# Side-chain replacements in a minibinder against a Streptomyces helix-turn-helix protein

An arginine on one helix of the target, a helix-turn-helix protein from Streptomyces, lay among acidic side chains from two helices of the starting 68-residue minibinder. Other arginines, small polar residues and a loop bearing leucine and methionine made up much of the surrounding site.

Target sequence: MNDDAGVIDPAAPTLPISARVIEKLREARRANLMSARALAEAMTGAGYPIQRSVIANLESGRRAEVSIDHVVIAARALRVDVSALLREITDPCLCCEGTPPEGFTCNTCGGVA

Starting binder sequence: QSFLEWLGTPEAEGNEIVFEWFLDDIIDQRAELRGLSYDEADALVEEGMRAFRESREAARRFVERLLQ

Co-folded model of the target and the binder:
Amino acid sequence: MNDDAGVIDPAAPTLPISARVIEKLREARRANLMSARALAEAMTGAGYPIQRSVIANLESGRRAEVSIDHVVIAARALRVDVSALLREITDPCLCCEGTPPEGFTCNTCGGVA
Amino acid sequence: QSFLEWLGTPEAEGNEIVFEWFLDDIIDQRAELRGLSYDEADALVEEGMRAFRESREAARRFVERLLQ
């Protein structure tokens, strides 16, 4: 929250898409009244072994990278449509034919912003 | 509703899910805690969860220290 993109980081400073995905999954987790531990348990039970610390550190930004498998399994456990989630993130203002939903920047037609 | 206010309510009894939510929020949001490493942040949450399981008084002391 301090500086936007001006933060000096010895590793990659941001993975903007990953961060936005994690934010959406966190919102869904909270909407499902689940702790990070409960989600880790659900994902593990679905065949994706994971510790709560991985989820918590992704949400805090201490861990930047998230696998597609993580995203899909977490979304499934949280009853989130993965395709809709990714469309909201990757298609901001891309639809010049149908005006994207408010609150999302669709980049489909803009050559993706 | 602040963490300490919630912790004093009857709804907090045994509610590890919400307690963990508050802990994660504090660690995520406070500048003094953003410098914690991966392992340090996780250890802090585990310490808080242990305090919460021990007693509401222990949890309150832990949270007060954390918010300083």

All structures and effects on binding described here were computed predictions, and none was measured in a laboratory. In each round, a script made one replacement in the parent, meaning the best design up to that point.

## Round 1: Ile27Val

The Ile27Val variant was predicted to bind the target less tightly than the parent. Ile27, on binder helix 2, had only grazed target Arg62, yet shortening it by a methylene group left the binder without a reliable placement. So marginal a contact did not explain the loss.

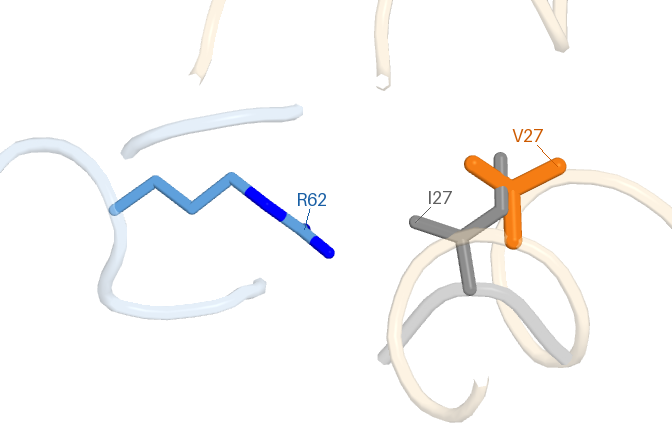
Ile27Val overlaid on the parent's pose near target Arg62, with the old side chain in gray, the new one in orange and target residues in blue. These views use one predicted model apiece and draw its polar contacts as dashes; the description keeps to bonds found in a majority of the models.

## Round 2: Glu20Trp

With Glu20Trp engineered into the binder, the target was expected to find it a looser partner. Glu20, on helix 2, had rested against target Ser35, formed salt bridges with target Arg37 and Arg52, and hydrogen-bonded to the Arg37 backbone. The variant could not be docked with confidence, probably because a bulky, neutral indole could not replace a carboxylate between arginines.

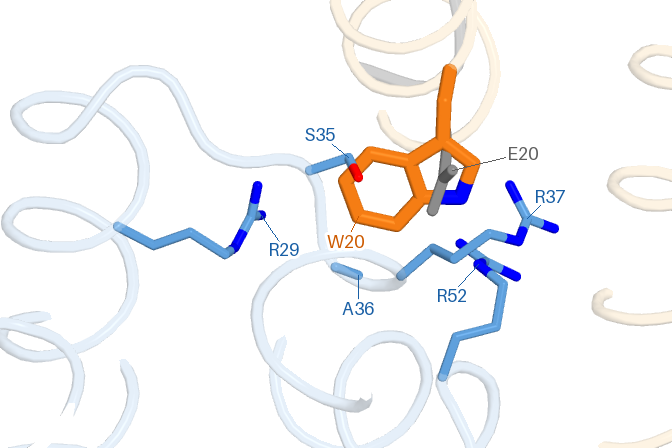
Glu20Trp overlaid on the parent's pose, with target Ser35, Arg37 and Arg52.

## Round 3: Ile27Asn

In terms of predicted binding, Ile27Asn made the binder inferior to the parent. The light touch of isoleucine on target Arg62 gave way to an uncertain binding mode. Asparagine is polar and a poor helix former, so the cost may have arisen within binder helix 2 itself.

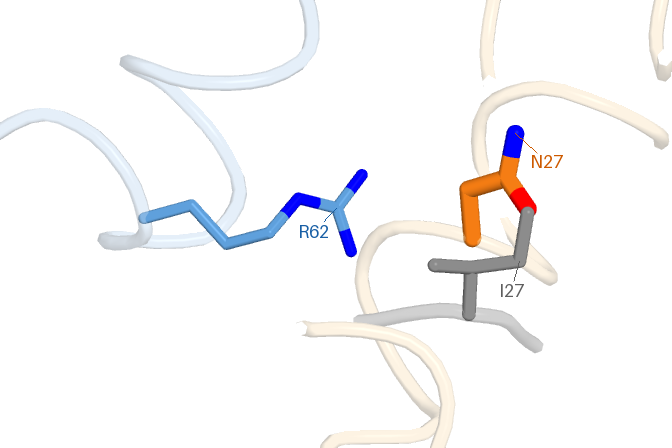
Ile27Asn beside target Arg62.

## Round 4: Asp24Arg

When Asp24Arg was made, modelled binding to the target was poorer. Asp24, on helix 2, had formed a salt bridge with target Arg52, and no convincing complex emerged after the replacement. Reversing the charge presumably turned that attraction into repulsion.

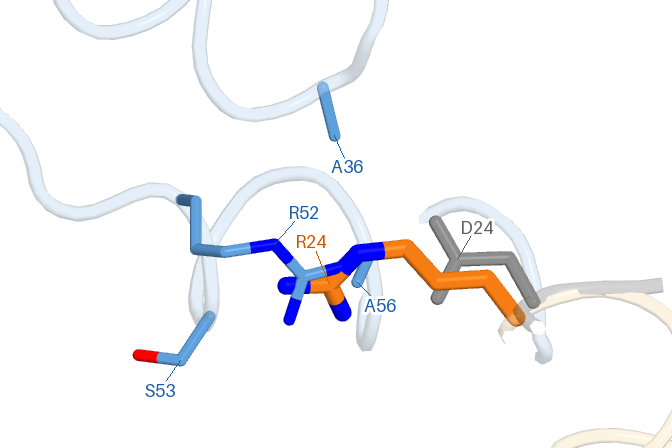
Asp24Arg superposed on the parent's pose, with target Ala36, Arg52, Ser53 and Ala56.

## Round 5: Ile27Lys

After Ile27Lys, the binder was predicted to hold the target more loosely than the parent did. Lysine brought a positive charge to a position bordering target Arg62, and the variant had no dependable pose. Repulsion could not account for the valine and asparagine results, however, so a shared loss of isoleucine's hydrophobic bulk was the simpler inference. The starting design remained the parent.

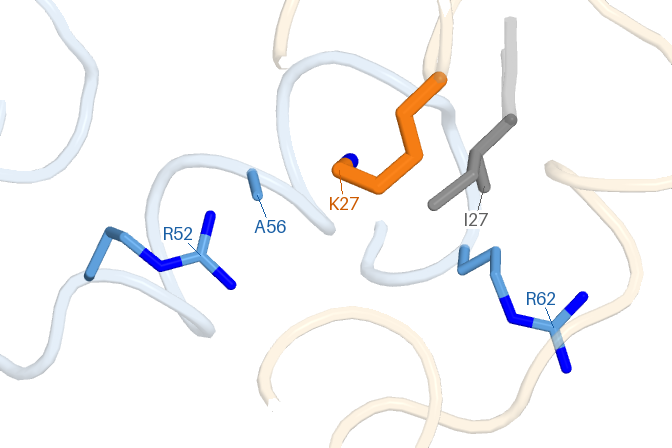
Ile27Lys with target Arg52, Ala56 and Arg62.

## Round 6: Ile17Val

When Ile17Val was applied, computed binding went up sharply. On helix 2, valine lay against target Met34 and Ser35 just as isoleucine had, while binder Glu20 gained a hydrogen bond to the backbone of target Ala36. The smaller side chain may have let the helix settle better against the target loop, although the contact change was modest for so large a gain. Val17 was carried forward.

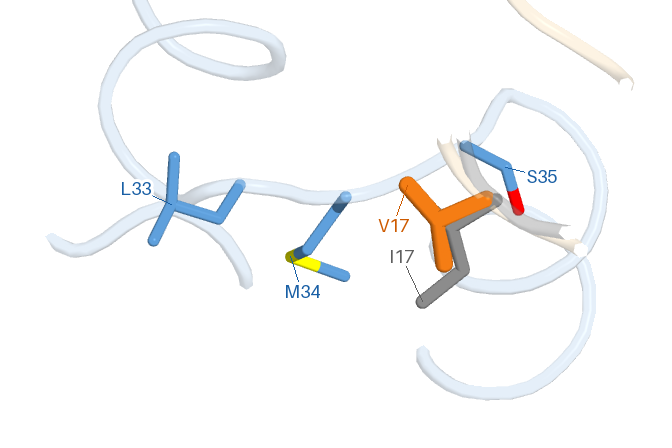
Ile17Val with target Leu33, Met34 and Ser35.

## Round 7: Glu46Asp

The Glu46Asp variant was expected to bind far less tightly than the parent. Either acid at this helix 4 position formed a salt bridge with target Arg37. Elsewhere, binder Tyr38 lost its hydrogen bond to target Arg63 and instead leaned on target Arg62, bonding to its backbone. Keeping the bridge with a shorter side chain may have shifted the helix, and Glu46 was retained.

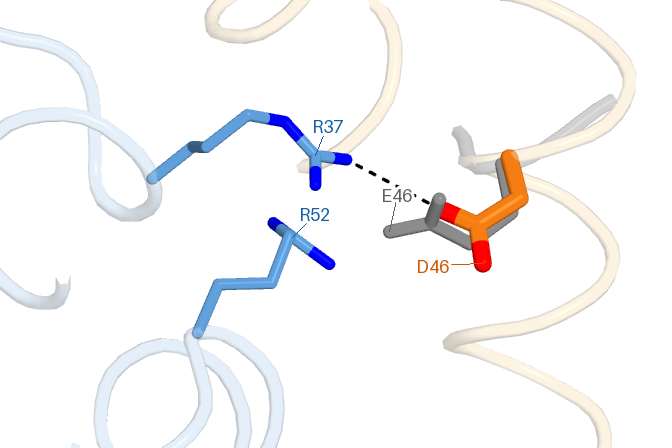
Glu46Asp with target Arg37 and Arg52.

## Round 8: Asp24Asn

Engineering Asp24Asn into the binder gave the target a much looser predicted partner. Asparagine kept the size of aspartate but could not form its salt bridge with target Arg52, and the binder's placement became uncertain. Together with Asp24Arg, this suggested that the negative charge itself mattered here.

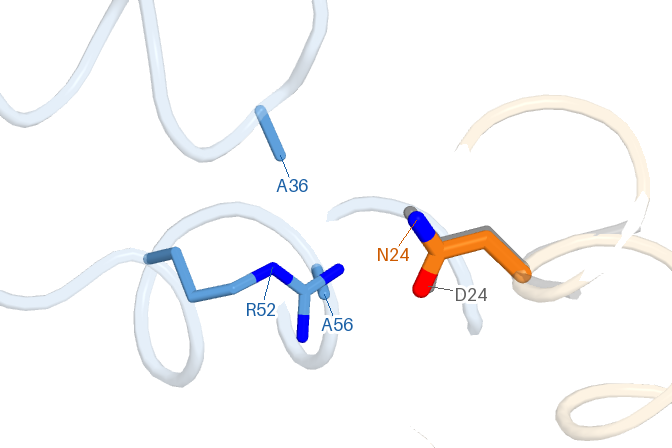
Asp24Asn overlaid on the parent's pose, with target Ala36, Arg52 and Ala56.

## Round 9: Val17Phe

In terms of modelled binding, Val17Phe left the binder far inferior to the parent. Valine had fitted against target Met34 and Ser35, whereas phenylalanine yielded no trustworthy complex. The preference for valine over both isoleucine and phenylalanine implied limited room beside this loop.

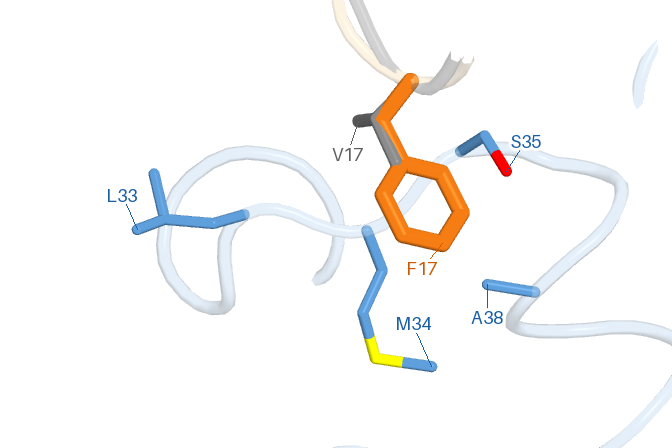
Val17Phe superposed on the parent's pose, with target Leu33, Met34, Ser35 and Ala38.

## Round 10: Trp21Asp

Once Trp21Asp was made, binding was predicted to be much poorer. Trp21, on helix 2, had covered target Arg30, Leu33, Met34 and Ser35 and hydrogen-bonded to the Met34 backbone. Aspartate formed salt bridges with target Arg29 and Arg30, but also approached the like charge of target Glu59.

Binder Val17 gained contact with target Leu33, and binder Asp28 paired with target Arg62. Meanwhile, binder Glu20 lost its packing on target Ser35, its bond to the Ala36 backbone and its bridge to Arg37. The new charge pairs apparently could not compensate for losing the broad indole surface and disturbing its neighbour.

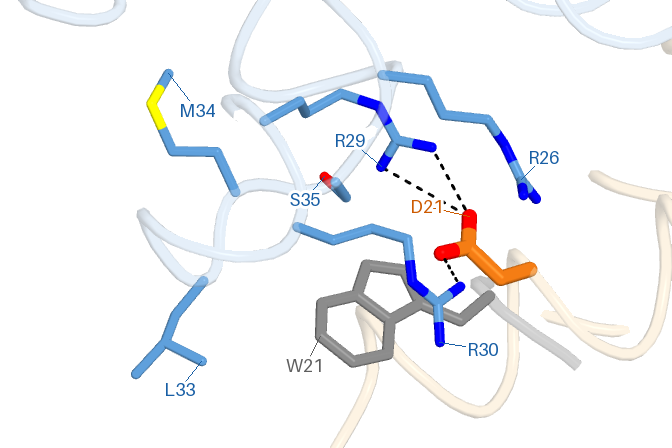
Trp21Asp with target Arg29, Arg30, Leu33, Met34 and Ser35.

## Round 11: Asp25Asn

After Asp25Asn, the binder's computed hold on the target was far looser than the parent's. Asp25, on helix 2, had formed salt bridges with target Arg26 and Arg30. The neutral amide gave no well-defined binding mode, consistent with a need for charge opposite these arginines.

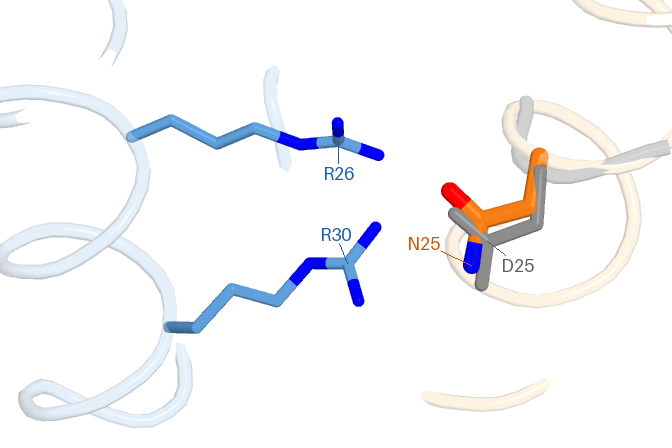
Asp25Asn overlaid on the parent's pose, with target Arg26 and Arg30.

## Round 12: Asp25Ser

With Asp25Ser applied, predicted binding went down steeply. Serine likewise could not form salt bridges with target Arg26 and Arg30, and the pose was again unreliable. Hydrogen-bonding capacity alone therefore seemed insufficient, and Asp25 was kept.

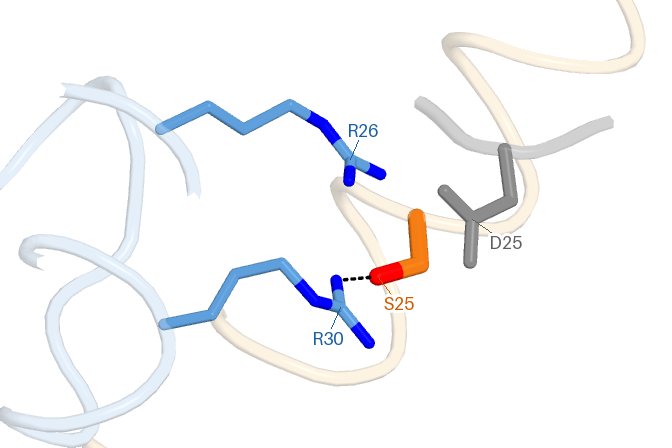
Asp25Ser with target Arg26 and Arg30.

## Round 13: Tyr38Gln

The Tyr38Gln variant was modelled as binding much less tightly than the parent. Tyr38, on helix 4, had lain across target Ser53, Val54, Asn57 and Arg63, with a hydrogen bond to Arg63. The variant could not be placed reliably, probably because glutamine offered a polar tip without the ring's flat packing surface.

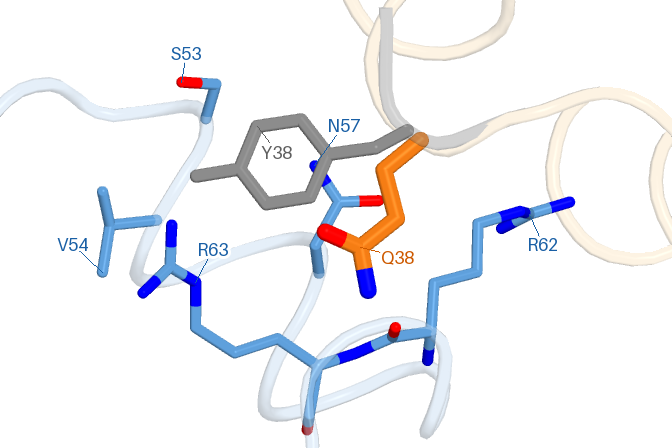
Tyr38Gln superposed on the parent's pose, with target Ser53, Val54, Asn57 and Arg63.

## Round 14: Asp42Asn

With Asp42Asn built into the binder, the target was expected to find it an essentially unchanged partner. On helix 4, the salt bridge to target Arg52 became a hydrogen bond, and packing against target Ser53 persisted. A neutral amide thus appeared adequate here, unlike at binder position 24, which faced the same arginine. The parent kept Asp42.

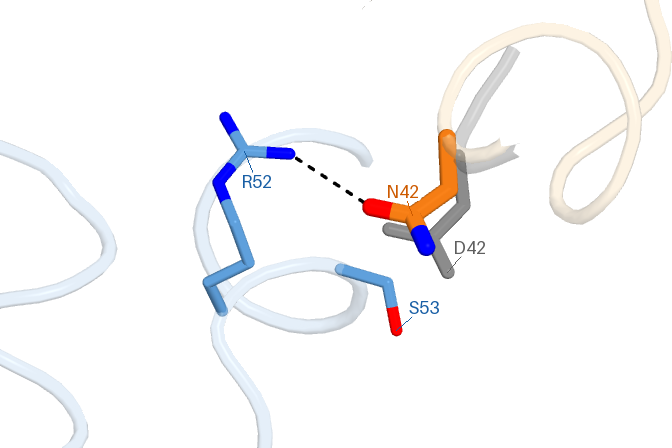
Asp42Asn with target Arg52 and Ser53.

## Round 15: Ala41Gln

In terms of predicted binding, Ala41Gln made the binder superior to the parent. Ala41, on helix 4, had simply rested against target Arg62, whereas glutamine lay against target Ser53 and hydrogen-bonded to Asn57 and Arg62. Its length and amide group plausibly suited this polar patch.

Elsewhere, binder Val17 reached target Leu33, binder Asp28 formed a salt bridge with target Arg62, and binder Glu20 exchanged its hydrogen bond to the target Ala36 backbone for one to Ser35. Binder Trp21 lost its packing against target Met34 and Ser35. Gln41 was carried forward with Val17.

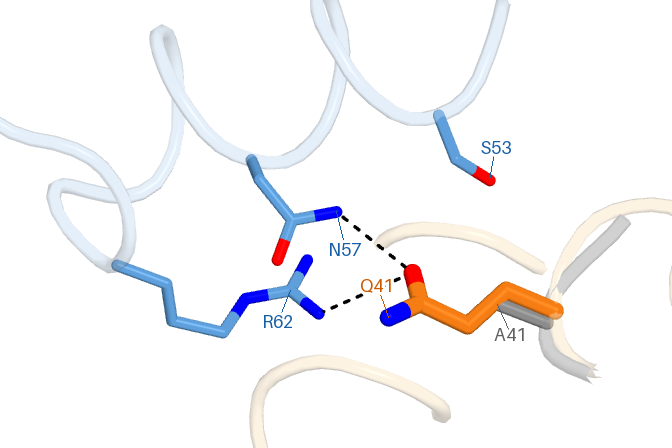
Ala41Gln with the old binder overlaid on the new pose, beside target Ser53, Asn57 and Arg62.

## Round 16: Tyr38Gln

When Tyr38Gln was made in the new parent, expected binding was far poorer. Tyrosine had still contacted target Ser53, Val54 and Asn57 and hydrogen-bonded to Arg63, and its removal again left the complex ill defined. The nearby binder Gln41 evidently did not make the ring dispensable.

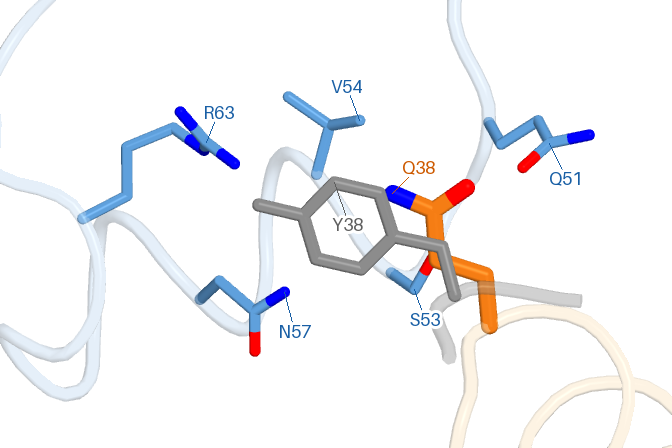
Tyr38Gln with target Gln51, Ser53, Val54, Asn57 and Arg63.

## Round 17: Gln41Ser

After Gln41Ser, the binder was predicted to hold the target much more loosely than the parent did. Serine only brushed target Ser53 and lacked glutamine's hydrogen bonds to Asn57 and Arg62. Binder Asp28 lost its bridge to target Arg62, and binder Asp42 its hydrogen bonds to target Gln51 and Ser53, although binder Glu46 gained a bridge to target Arg37. Like alanine, serine was probably too short to make glutamine's bonds, and Gln41 stayed.

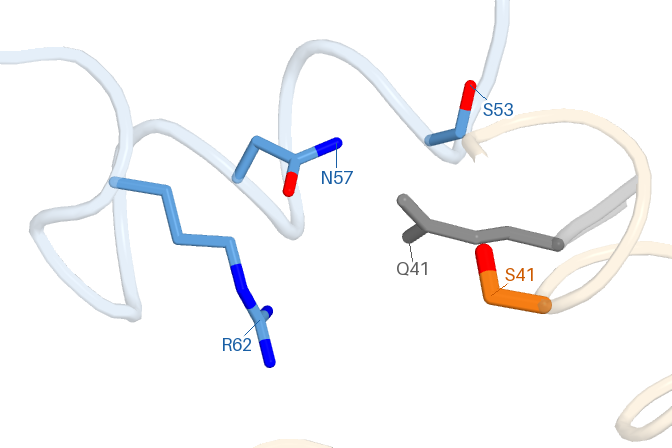
Gln41Ser with target Ser53, Asn57 and Arg62.

## Round 18: Met49Ala

When Met49Ala was applied, computed binding went up. Met49, on helix 4, had made no consistent target contact, and alanine only skimmed target Arg37. Binder Val17 lost contact with target Leu33, while binder Glu20 lost its bond to the target Arg37 backbone and its bridge to Arg52. These contacts did not explain the improvement. Ala49 was carried forward.

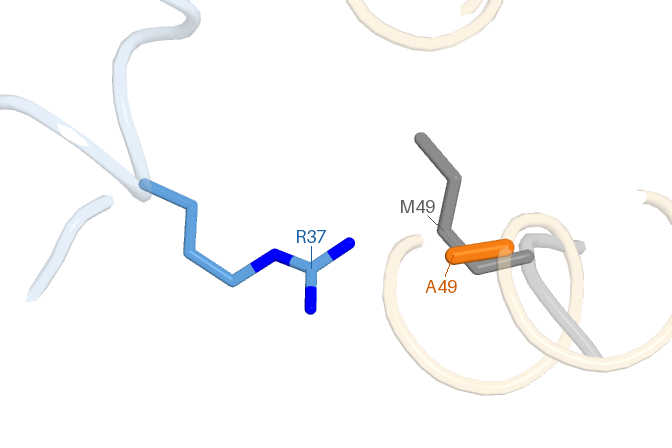
Met49Ala beside target Arg37.

## The design combining Ile17Val, Ala41Gln and Met49Ala

The best design overall carried these three replacements and was predicted, with a confidently modelled interface, to bind far better than the starting binder.

Final binder sequence: QSFLEWLGTPEAEGNEVVFEWFLDDIIDQRAELRGLSYDEQDALVEEGARAFRESREAARRFVERLLQ

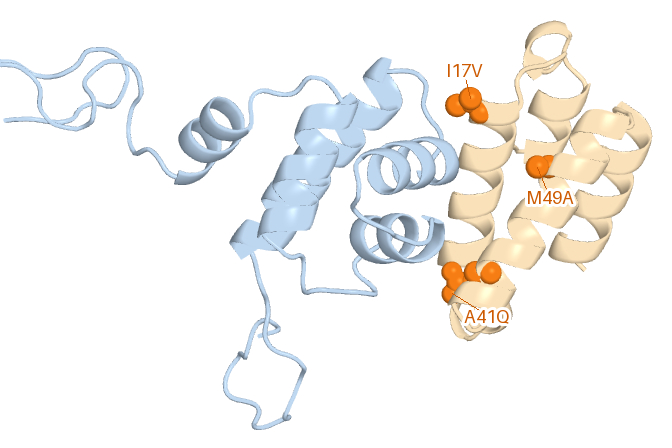
The whole final complex, with the target in pale blue, the binder in pale orange and side chains that differ from the start as orange spheres.

## What the predictions favored

The predictions favored an acidic binder face opposite the target's arginines. In the final complex, binder Glu16, Glu20 and Glu46 paired with target Arg37, and binder Asp24 and Asp42 with target Arg52. Charge appeared necessary at binder position 24, glutamate's length was preferred at 46, and an amide sufficed at 42. Aspartate was also favored at 25, although it was not among the final contacts.

Shape mattered alongside charge. On binder helix 2, the preferred residues were a small valine at 17 against target Met34 and a tryptophan at 21 against target Arg30 and Leu33. On helix 4, they were a tyrosine at 38 across target Ser53, Val54 and Asn57, and a glutamine at 41 long enough to hydrogen-bond to that asparagine. Binder Ile27 and Ala49 were favored for reasons the contacts left unclear.

The changes to avoid in the binder, according to the predictions, were removing the negative charge at 20, 24 or 25, adding bulk at 17, shortening 41 or 46, putting a smaller or polar residue at 27, and exchanging the aromatic rings at 21 and 38 for polar side chains, even when new salt bridges resulted.